Scientist: The target is the transcriptional activator HlyU from Rhodospirillales: MSFFSKIFGLSSMDKEKAKPKDEPVMYEGYAIVPSPDKAESGQWRLSGYIKKLGENPDDPEMERFFLRADTFPSREEAVEFTVRKGRQIIDEQGKRLFVDGEPTGRA

The starting antibody Fv, numbered sequentially along each chain, is: VH: EVQLVESGGGLVQPGGSLRLSCAASGFTISRYAMSWVRQAPGKGLEWVSVISARGRTNYADSVKGRFTISRHNSKNTLYLQMNSLRAEDTAVYYCARGHPVLKVWGQGTTVTVSS VL: DIVMTQSPSFLSASVGDRVTITCRASQGSEDMFVAWYQQKPGKAPKLLIYAADILDSGVPSRFSGSGSGTEFTLTISSLQPEDFATYYCQQADLGLTSTFGQGTKLEIK

Structure prediction before any mutation:
């Protein structure tokens, strides 16, 4: 079960940020979670997480954050390119991505 | 702030037993694989044992059947129970956080097995 | 068991020199990872490089690693006086095994 949450309690507000959070994209046994960040320019930065999910409740979840300088005029474009970059990172790193055993880190 | 402190080393006769402790601070021990590595006087490093975050264990062939790695999660402490000790077990014993990579090391505790 | 063989066993060099230490694994696998450690007399080992070529946080950039399969190297691009130490390679397997090389003692002239 992925960590996807709906926004509740904001039904009376029509804000762009009230949209549902992006759904994780599963790739090669990892989860890519887009999380584009809005820059001061008003554009959206390429950023997100790659997660190695625990198989049972006692196994630790690990994650790696990635951020790139690329920016996009729409959040939807930033999400698309974040997923592409996430797949590329997984293709290049594979099992090395989590080899140090740290709960968090950068990719 | 992350620290590992070994204790329980000392002098023991061949055939004896000793339990080493490794107190962890600054992190939750059950979230990581934990390892023991030893170094005999004037010699190189020798991997001894590992316990994974899930509690799976493994041992170097030289200690298999004699040593037992374990942990006490509420005490945040790793243990190495050493039985049927031999002269060749004489070493400084380090605990380390991680597997396959040993990122954080303790200062070591000395075990001497001698008549 | 995988045997890690380091060469040379002893190395003497001057400040400013480029130093290369080699480690050879008796066999390799997709689940095997190689790390390098520095140990100074009377101290615990310190991680330098993991996964063959990733520099650990806080380690000077003059240290680098390379290699794949069964052959791995540690390079110090410009040797400093504080680099006098013994260096160990380590293979570790996701199946919970590990072995160290025998070590390389680096002496500064």
């Amino acid at each position: 079960m992925s960590f996807f949450s709906k926004i509740f309690g904001l039904s009376s507000m029509d804000k762009e940020k009230a949209k549902p959070k992006d759904e994780p994209v599963m790739y090669e046994g990892y989860a890519i979670v887009p999380s584009p960040d809005k820059a001061e320019s008003g554009q959206w930065r390429l950023s997100g997480y790659i997660k190695k999910l625990g198989e049972n409740p006692d196994d630790p979840e690990m994650e790696r954050f990635f951020l790139r300088a690329d920016t996009f005029p729409s959040r939807e474009e930033a999400v698309e390119f974040t997923v592409r970059k996430g797949r590329q990172i997984i293709d290049e790193q594979g099992k090395r991505l989590f080899v140090d055993g740290e709960p968090t880190g950068r990719a | 702030e992350v620290q590992l402190v070994e204790s329980g080393g000392g002098l023991v006769q061949p055939g004896g037993s000793l339990r080493l402790s490794c107190a962890a601070s600054g992190f939750t021990i059950s979230r990581y694989a934990m390892s023991w590595v030893r170094q005999a006087p004037g010699k190189g490093l020798e991997w001894v044992s590992v316990i994974s975050a899930r509690g799976r264990t493994n041992y170097a062939d030289s200690v298999k059947g004699r040593f037992t790695i374990s942990r006490h999660n509420s005490k945040n402490t790793l243990y190495l129970q050493m039985n049927s000790l031999r002269a060749e077990d004489t070493a400084v014993y380090y605990c380390a956080r991680g597997h396959p990579v040993l990122k954080v090391w303790g200062q070591g505790t000395t075990v001497t097995v001698s008549s | 068991d995988i045997v890690m063989t380091q060469s040379p066993s002893f190395l003497s060099a001057s400040v400013g020199d480029r130093v290369t230490i080699t480690c050879r694994a008796s066999q390799g696998s997709e689940d095997m990872f190689v790390a390098w450690y520095q140990q100074k007399p009377g101290k615990a080992p310190k991680l330098l490089i993991y996964a063959a070529d990733i520099l650990d946080s806080g380690v000077p950039s003059r240290f680098s690693g390379s290699g794949s399969g069964t052959e791995f190297t540690l390079t110090i691009s410009s040797l400093q006086p504080e680099d006098f130490a013994t260096y160990y390679c380590q293979q570790a397997d996701l199946g919970l095994t590990s072995t160290f090389g025998q070590g390389t003692k680096l002496e500064i002239k």

Colleague: All structures and outcomes here are computed predictions, untested by experiment.

Scientist: The first step is heavy Tyr32Arg + heavy Lys103Ile + light Phe33Leu + light Ala51Val. What does it replace, and how does it fare?

Colleague: Heavy Tyr32 rests against target Glu102 and Pro103, and heavy Lys103 forms a salt bridge with target Asp100. Light Phe33 covers target Lys95, Arg96 and Val99, while light Ala51 makes a backbone hydrogen bond to that arginine. The set is strongly disfavored by the calculation. No reliable binding pose emerges, so the new contacts are unknown and no single swap can be blamed. The starting design remains the incumbent.

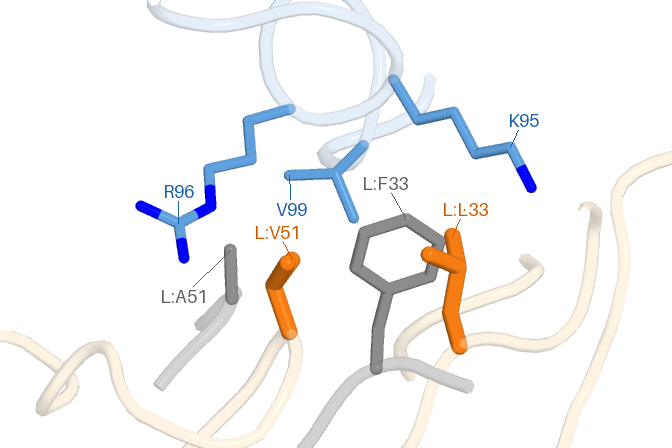
Light Phe33Leu + light Ala51Val beside target Lys95, Arg96 and Val99, with old side chains gray, new ones orange and target residues blue. Dashes in these pictures mark polar contacts in a single prediction; some don't hold up in repeat predictions, and the text doesn't count them.

Scientist: What about heavy Tyr32Lys + heavy Arg54Lys + heavy Pro100Leu + light Phe33Gln?

Colleague: Besides the same two aromatics, this replaces heavy Arg54, which pairs with target Asp59, and heavy Pro100, which touches target Val99. It underperforms in silico, and its placement on the target is uncertain. Trading two broad rings for flexible polar chains may cost packing surface, though the other swaps could contribute.

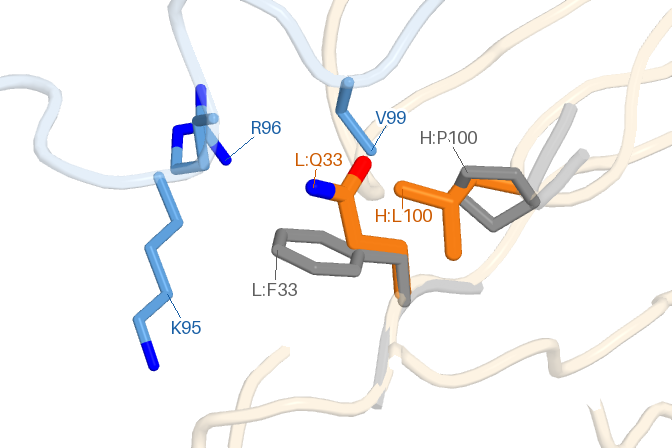
Heavy Pro100Leu + light Phe33Gln, overlaid on the earlier pose, with target Lys95, Arg96 and Val99.

Scientist: And heavy Arg97Ser + heavy Lys103Tyr?

Colleague: These CDR-H3 residues form salt bridges with target Glu102 and Asp100, respectively. The pair is predicted to impair binding severely, and the complex is too uncertain to read. Both swaps remove a positive charge facing an acidic target loop, which is a plausible cause.

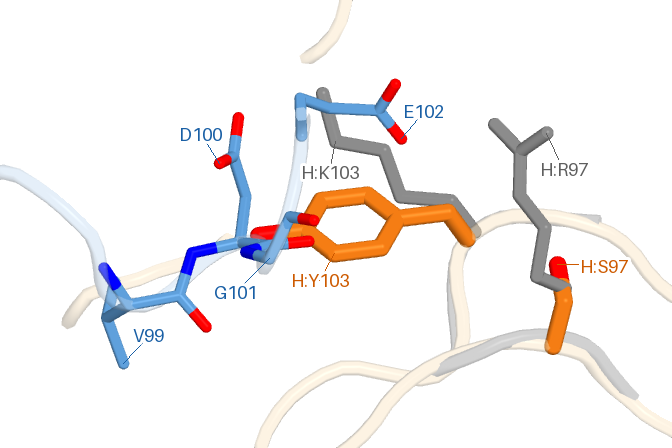
Heavy Arg97Ser + heavy Lys103Tyr, overlaid on the earlier pose, with target Val99, Asp100, Gly101 and Glu102.

Scientist: How does heavy Pro100Asn + light Asp53Phe do?

Colleague: The proline contacts target Val99, and the aspartate, in CDR-L2, pairs with target Arg96. This step underperforms badly in silico, with no dependable docking. A polar amide may suit the valine poorly, and phenylalanine cannot replace a salt bridge, but those effects aren't separated.

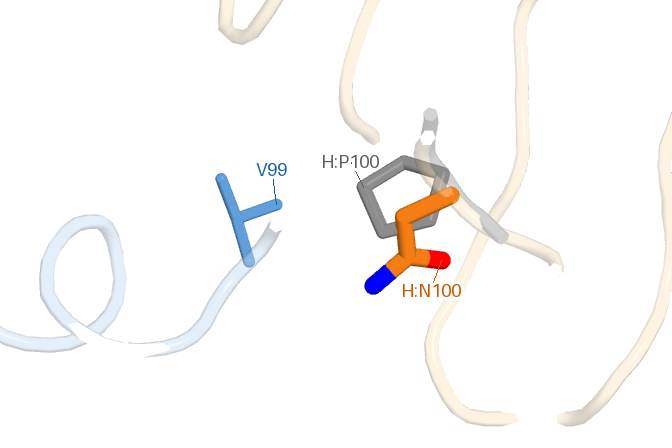
Heavy Pro100Asn beside target Val99.

Scientist: What happens with light Ile54Tyr alone?

Colleague: That CDR-L2 isoleucine lies against target Arg96. The calculation heavily disfavors the swap and gives no trustworthy pose. Tyrosine often stacks well with arginine, so I would infer a problem of shape: the longer ring may not fit where the compact isoleucine does.

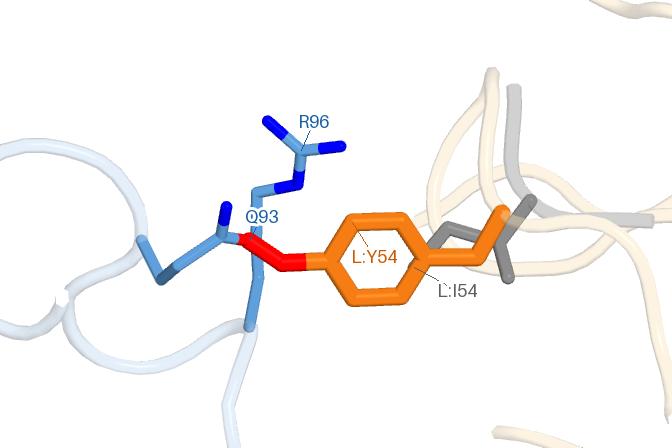
Light Ile54Tyr with target Gln93 and Arg96.

Scientist: Next is heavy Arg97Asp + light Ala51Thr.

Colleague: The arginine pairs with target Glu102, while the alanine sits against target Arg96 and hydrogen-bonds to it through the backbone. Predicted binding is greatly impaired, and the arrangement is unresolved. Aspartate could repel the glutamate, and a branched threonine could crowd the close backbone contact.

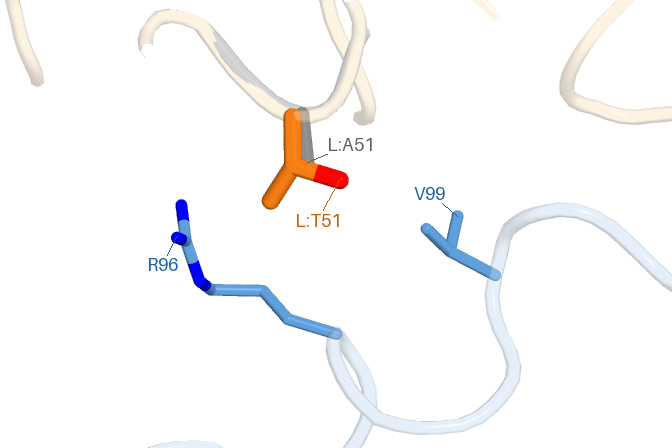
Light Ala51Thr, overlaid on the earlier pose, with target Arg96 and Val99.

Scientist: What of heavy Tyr32Arg + light Phe33Asp?

Colleague: The tyrosine in CDR-H1 meets target Glu102 and Pro103, and the phenylalanine in CDR-L1 meets target Lys95, Arg96 and Val99. The variant underperforms by a wide margin in silico and has no credible pose. Each new charge looks complementary to its target neighbors, which suggests that charge matching cannot make up for losing one or both rings.

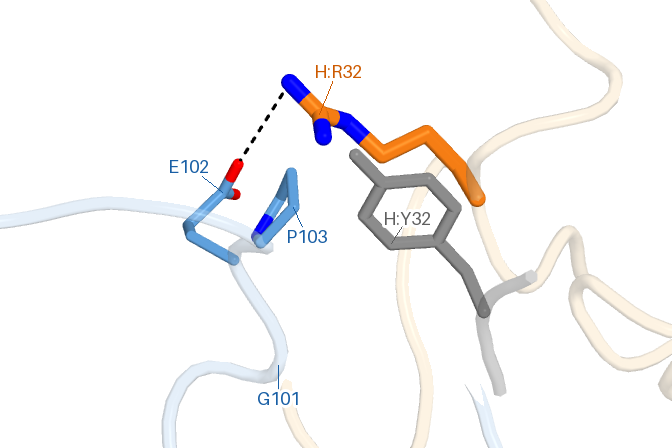
Heavy Tyr32Arg with target Gly101, Glu102 and Pro103.

Scientist: And heavy Arg97Gly + light Asp31Glu?

Colleague: Both old residues make salt bridges, the arginine to target Glu102 and the aspartate to target Lys95. The calculation strongly disfavors this step and leaves the contacts undetermined. The light swap keeps its charge, so I suspect the lost arginine, although glutamate's extra length could also matter.

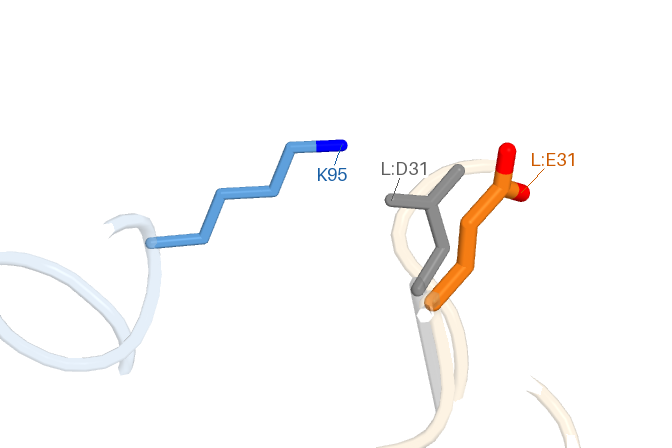
Light Asp31Glu, overlaid on the earlier pose, with target Lys95.

Scientist: What does light Phe33Tyr do?

Colleague: It adds a hydroxyl to the ring that lies across target Lys95, Arg96 and Val99. That is predicted to impair binding sharply. Without a reliable structure the cause is a guess, but the hydroxyl may lack room or a hydrogen-bond partner. Even a conservative swap can be costly at a closely packed position.

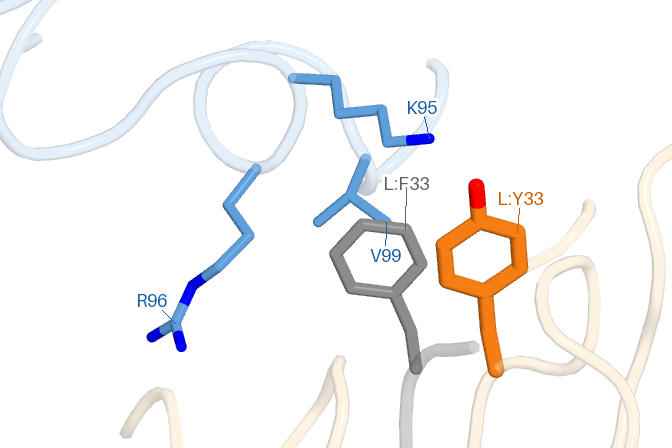
Light Phe33Tyr with target Lys95, Arg96 and Val99.

Scientist: How about heavy Arg54Gly?

Colleague: This CDR-H2 arginine leans on target Asp59 and forms a salt bridge with it. The swap is favored by the calculation, and the variant becomes the incumbent. Glycine only grazes target Asp58, Asp59 and Pro60, so the contacts don't explain the gain. Less bulk or a freer backbone may let the two loops settle together.

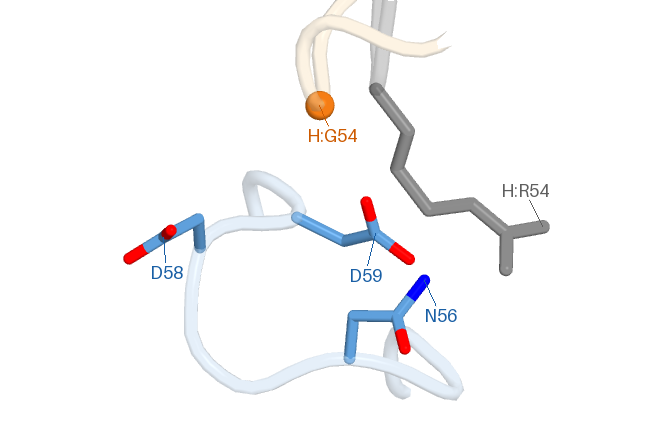
Heavy Arg54Gly with target Asn56, Asp58 and Asp59.

Scientist: On that background, what about heavy Arg31Phe + heavy Arg56Tyr + heavy Pro100Ile + light Phe33Arg?

Colleague: Heavy Arg31 touches target Pro103, heavy Arg56 pairs with target Asp59, and heavy Pro100 meets target Val99. Light Phe33 still covers target Lys95, Arg96 and Val99. The combination underperforms the incumbent in silico, and the antibody docks differently. Heavy Phe31 touches target Pro103 and makes a backbone-to-backbone hydrogen bond with target Glu61. Heavy Tyr56 lies against target Val33 and Tyr49, heavy Ile100 has no stable partner, and light Arg33 pairs with target Glu55. These contacts apparently don't compensate for leaving the earlier arrangement.

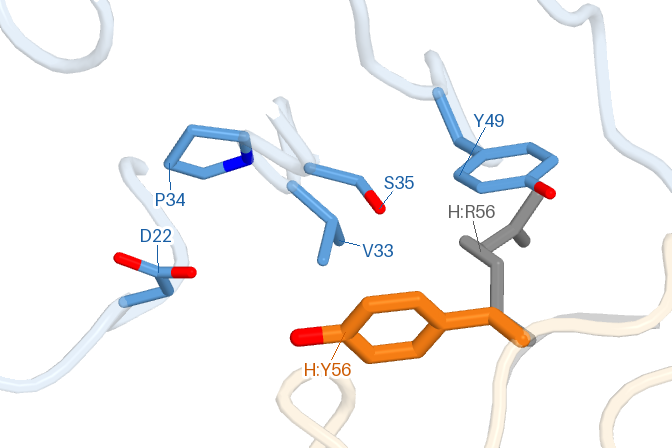
Heavy Arg56Tyr, with the old binder overlaid on the new pose, near target Asp22, Val33, Pro34, Ser35 and Tyr49.

Scientist: And heavy Arg97Leu by itself?

Colleague: It replaces the salt-bridge partner of target Glu102. Binding is predicted to be severely impaired, with no convincing pose. This isolates the position and agrees with the serine, aspartate and glycine variants: the arginine's positive charge and reach probably both matter.

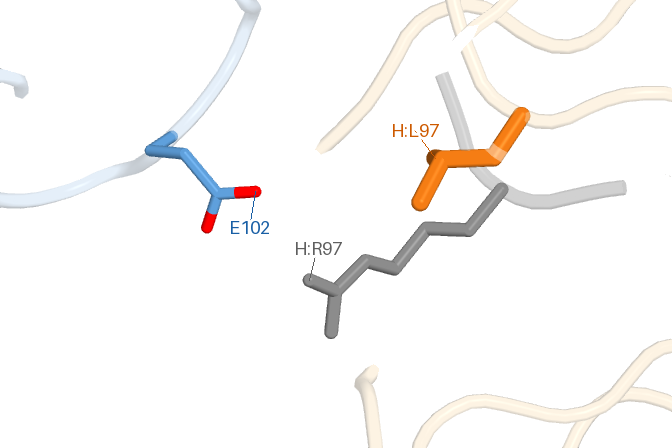
Heavy Arg97Leu beside target Glu102.

Scientist: Next comes heavy Gly54Tyr + light Tyr50Asn.

Colleague: The glycine skims target Asp58, Asp59 and Pro60, and light Tyr50, a framework residue, presses against target Val99 and Asp100. The pair is heavily disfavored by the calculation, which cannot place the antibody reliably. Restored bulk in CDR-H2, the missing light-chain ring, or both could be responsible.

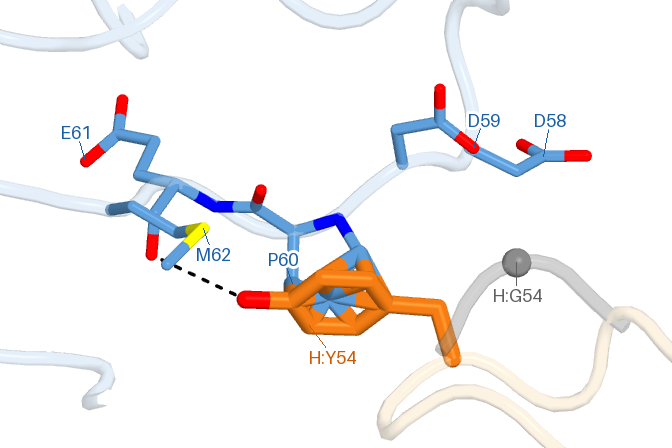
Heavy Gly54Tyr with target Asp58, Asp59, Pro60, Glu61 and Met62.

Scientist: What about heavy Ile29Phe + light Glu30Asp?

Colleague: The isoleucine, in CDR-H1, has no lasting target contact, and the glutamate, in CDR-L1, just brushes target Lys95. This step outperforms in silico, so both swaps join the incumbent. Contacts at those positions stay as they were, but heavy Gly54 gains a backbone hydrogen bond to target Asp59. An indirect adjustment of loop shape is possible, though neither swap can take the credit alone.

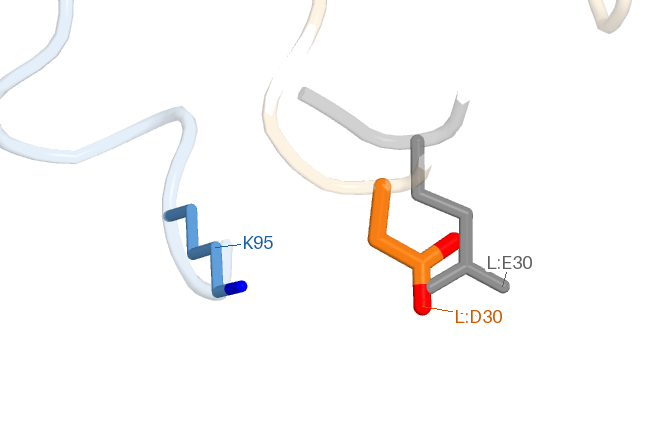
Light Glu30Asp beside target Lys95.

Scientist: How does light Phe33Pro fare?

Colleague: It removes the aromatic ring spanning target Lys95, Arg96 and Val99, and is predicted to impair binding. Proline reaches only the valine. Elsewhere, heavy Arg31 loses its hydrogen bond to the backbone of target Glu61, and heavy Tyr32 loses its hydrogen bond and packing with target Glu102, although heavy Lys103 now touches that glutamate. The phenylalanine may help position the target against both chains, and it stays.

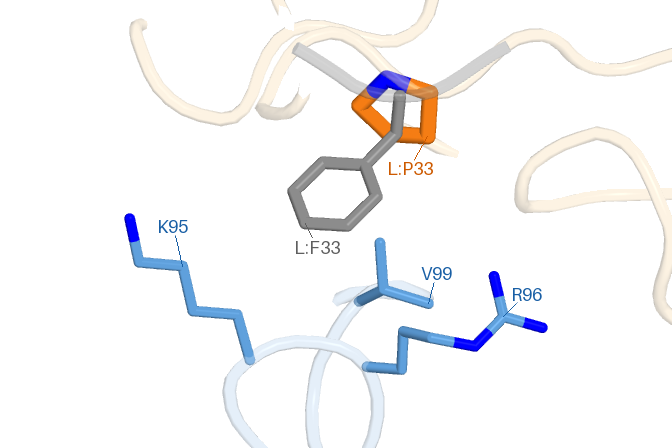
Light Phe33Pro with target Lys95, Arg96 and Val99.

Scientist: And heavy Pro100Leu + light Asp56His + light Leu94Glu + light Gly95Ser?

Colleague: Heavy Pro100 contacts target Val99, and light Leu94, in CDR-L3, lies against target Lys95. The other two make no consistent target contact. The calculation favors this set, and all four swaps enter the incumbent. Light Glu94 forms salt bridges with target Lys52 and Lys95, heavy Leu100 keeps the valine contact, and light His56 and Ser95 remain without steady partners. Heavy Lys103 also gains a salt bridge to target Glu102. An acid reaching two lysines is an appealing explanation, but no variant isolates it.

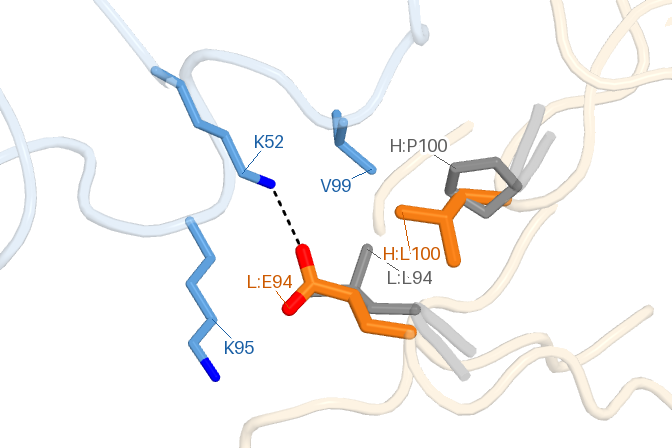
Light Leu94Glu + heavy Pro100Leu with target Lys52, Lys95 and Val99.

Scientist: What does heavy Leu100Val do from there?

Colleague: The leucine rests on target Val99. Predicted binding is essentially unchanged, so the incumbent keeps leucine. The shorter valine makes only glancing contact with that target residue, suggesting that close packing from this position contributes little.

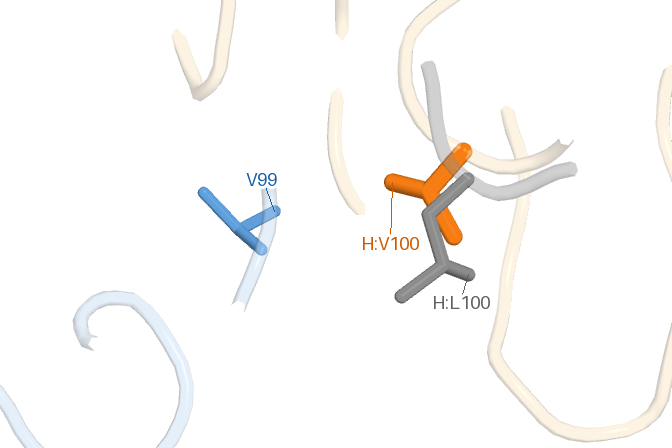
Heavy Leu100Val beside target Val99.

Scientist: Which design comes out best overall?

Colleague: The one carrying heavy Ile29Phe + heavy Arg54Gly + heavy Pro100Leu + light Glu30Asp + light Asp56His + light Leu94Glu + light Gly95Ser. It far outperforms the start in silico, with moderate confidence in its modelled interface.

Its sequence is: VH: EVQLVESGGGLVQPGGSLRLSCAASGFTFSRYAMSWVRQAPGKGLEWVSVISAGGRTNYADSVKGRFTISRHNSKNTLYLQMNSLRAEDTAVYYCARGHLVLKVWGQGTTVTVSS VL: DIVMTQSPSFLSASVGDRVTITCRASQGSDDMFVAWYQQKPGKAPKLLIYAADILHSGVPSRFSGSGSGTEFTLTISSLQPEDFATYYCQQADESLTSTFGQGTKLEIK

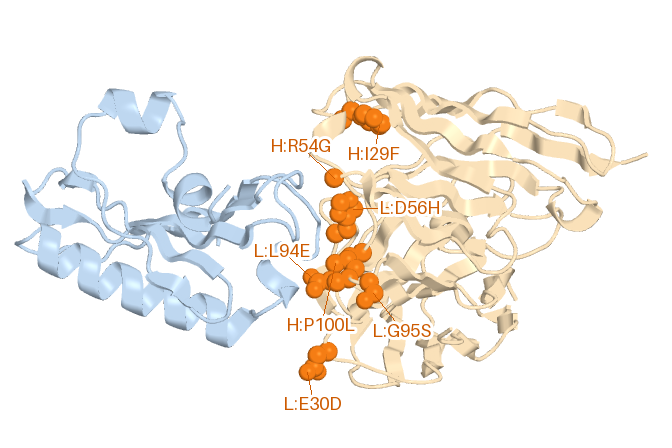
The whole final complex, with the target pale blue, the binder pale orange and side chains that differ from the start as orange spheres.

Scientist: So what does this target want from a binder?

Colleague: The predictions favor matching two oppositely charged patches. On the heavy chain, Arg97 and Lys103 supply positive charge to the target loop bearing Asp100 and Glu102, with the clearest evidence for heavy Arg97. On the light chain, acids meet the target's basic residues: Asp31 pairs with target Lys95, Asp53 with target Arg96, and Glu94 with target Lys52 and Lys95.

Around target Arg96 and Val99, they favor closely fitted packing from light Phe33, Tyr50, Ala51 and Ile54, joined by heavy Val101. Single swaps support keeping the phenylalanine and isoleucine, whereas heavy position 100 accepts leucine or valine about equally. Heavy Arg31 and Tyr32 cover target Pro103. Beside target Asp59, glycine is preferred to arginine at heavy position 54, while heavy Arg56 provides a salt bridge.

The predictions argue against removing the charge of heavy Arg97, putting tyrosine at light position 54, or replacing light Phe33, even with another aromatic. Replacing heavy Tyr32 or Lys103, or light Tyr50, Ala51 or Asp53, also looks risky, though that evidence comes only from combined swaps.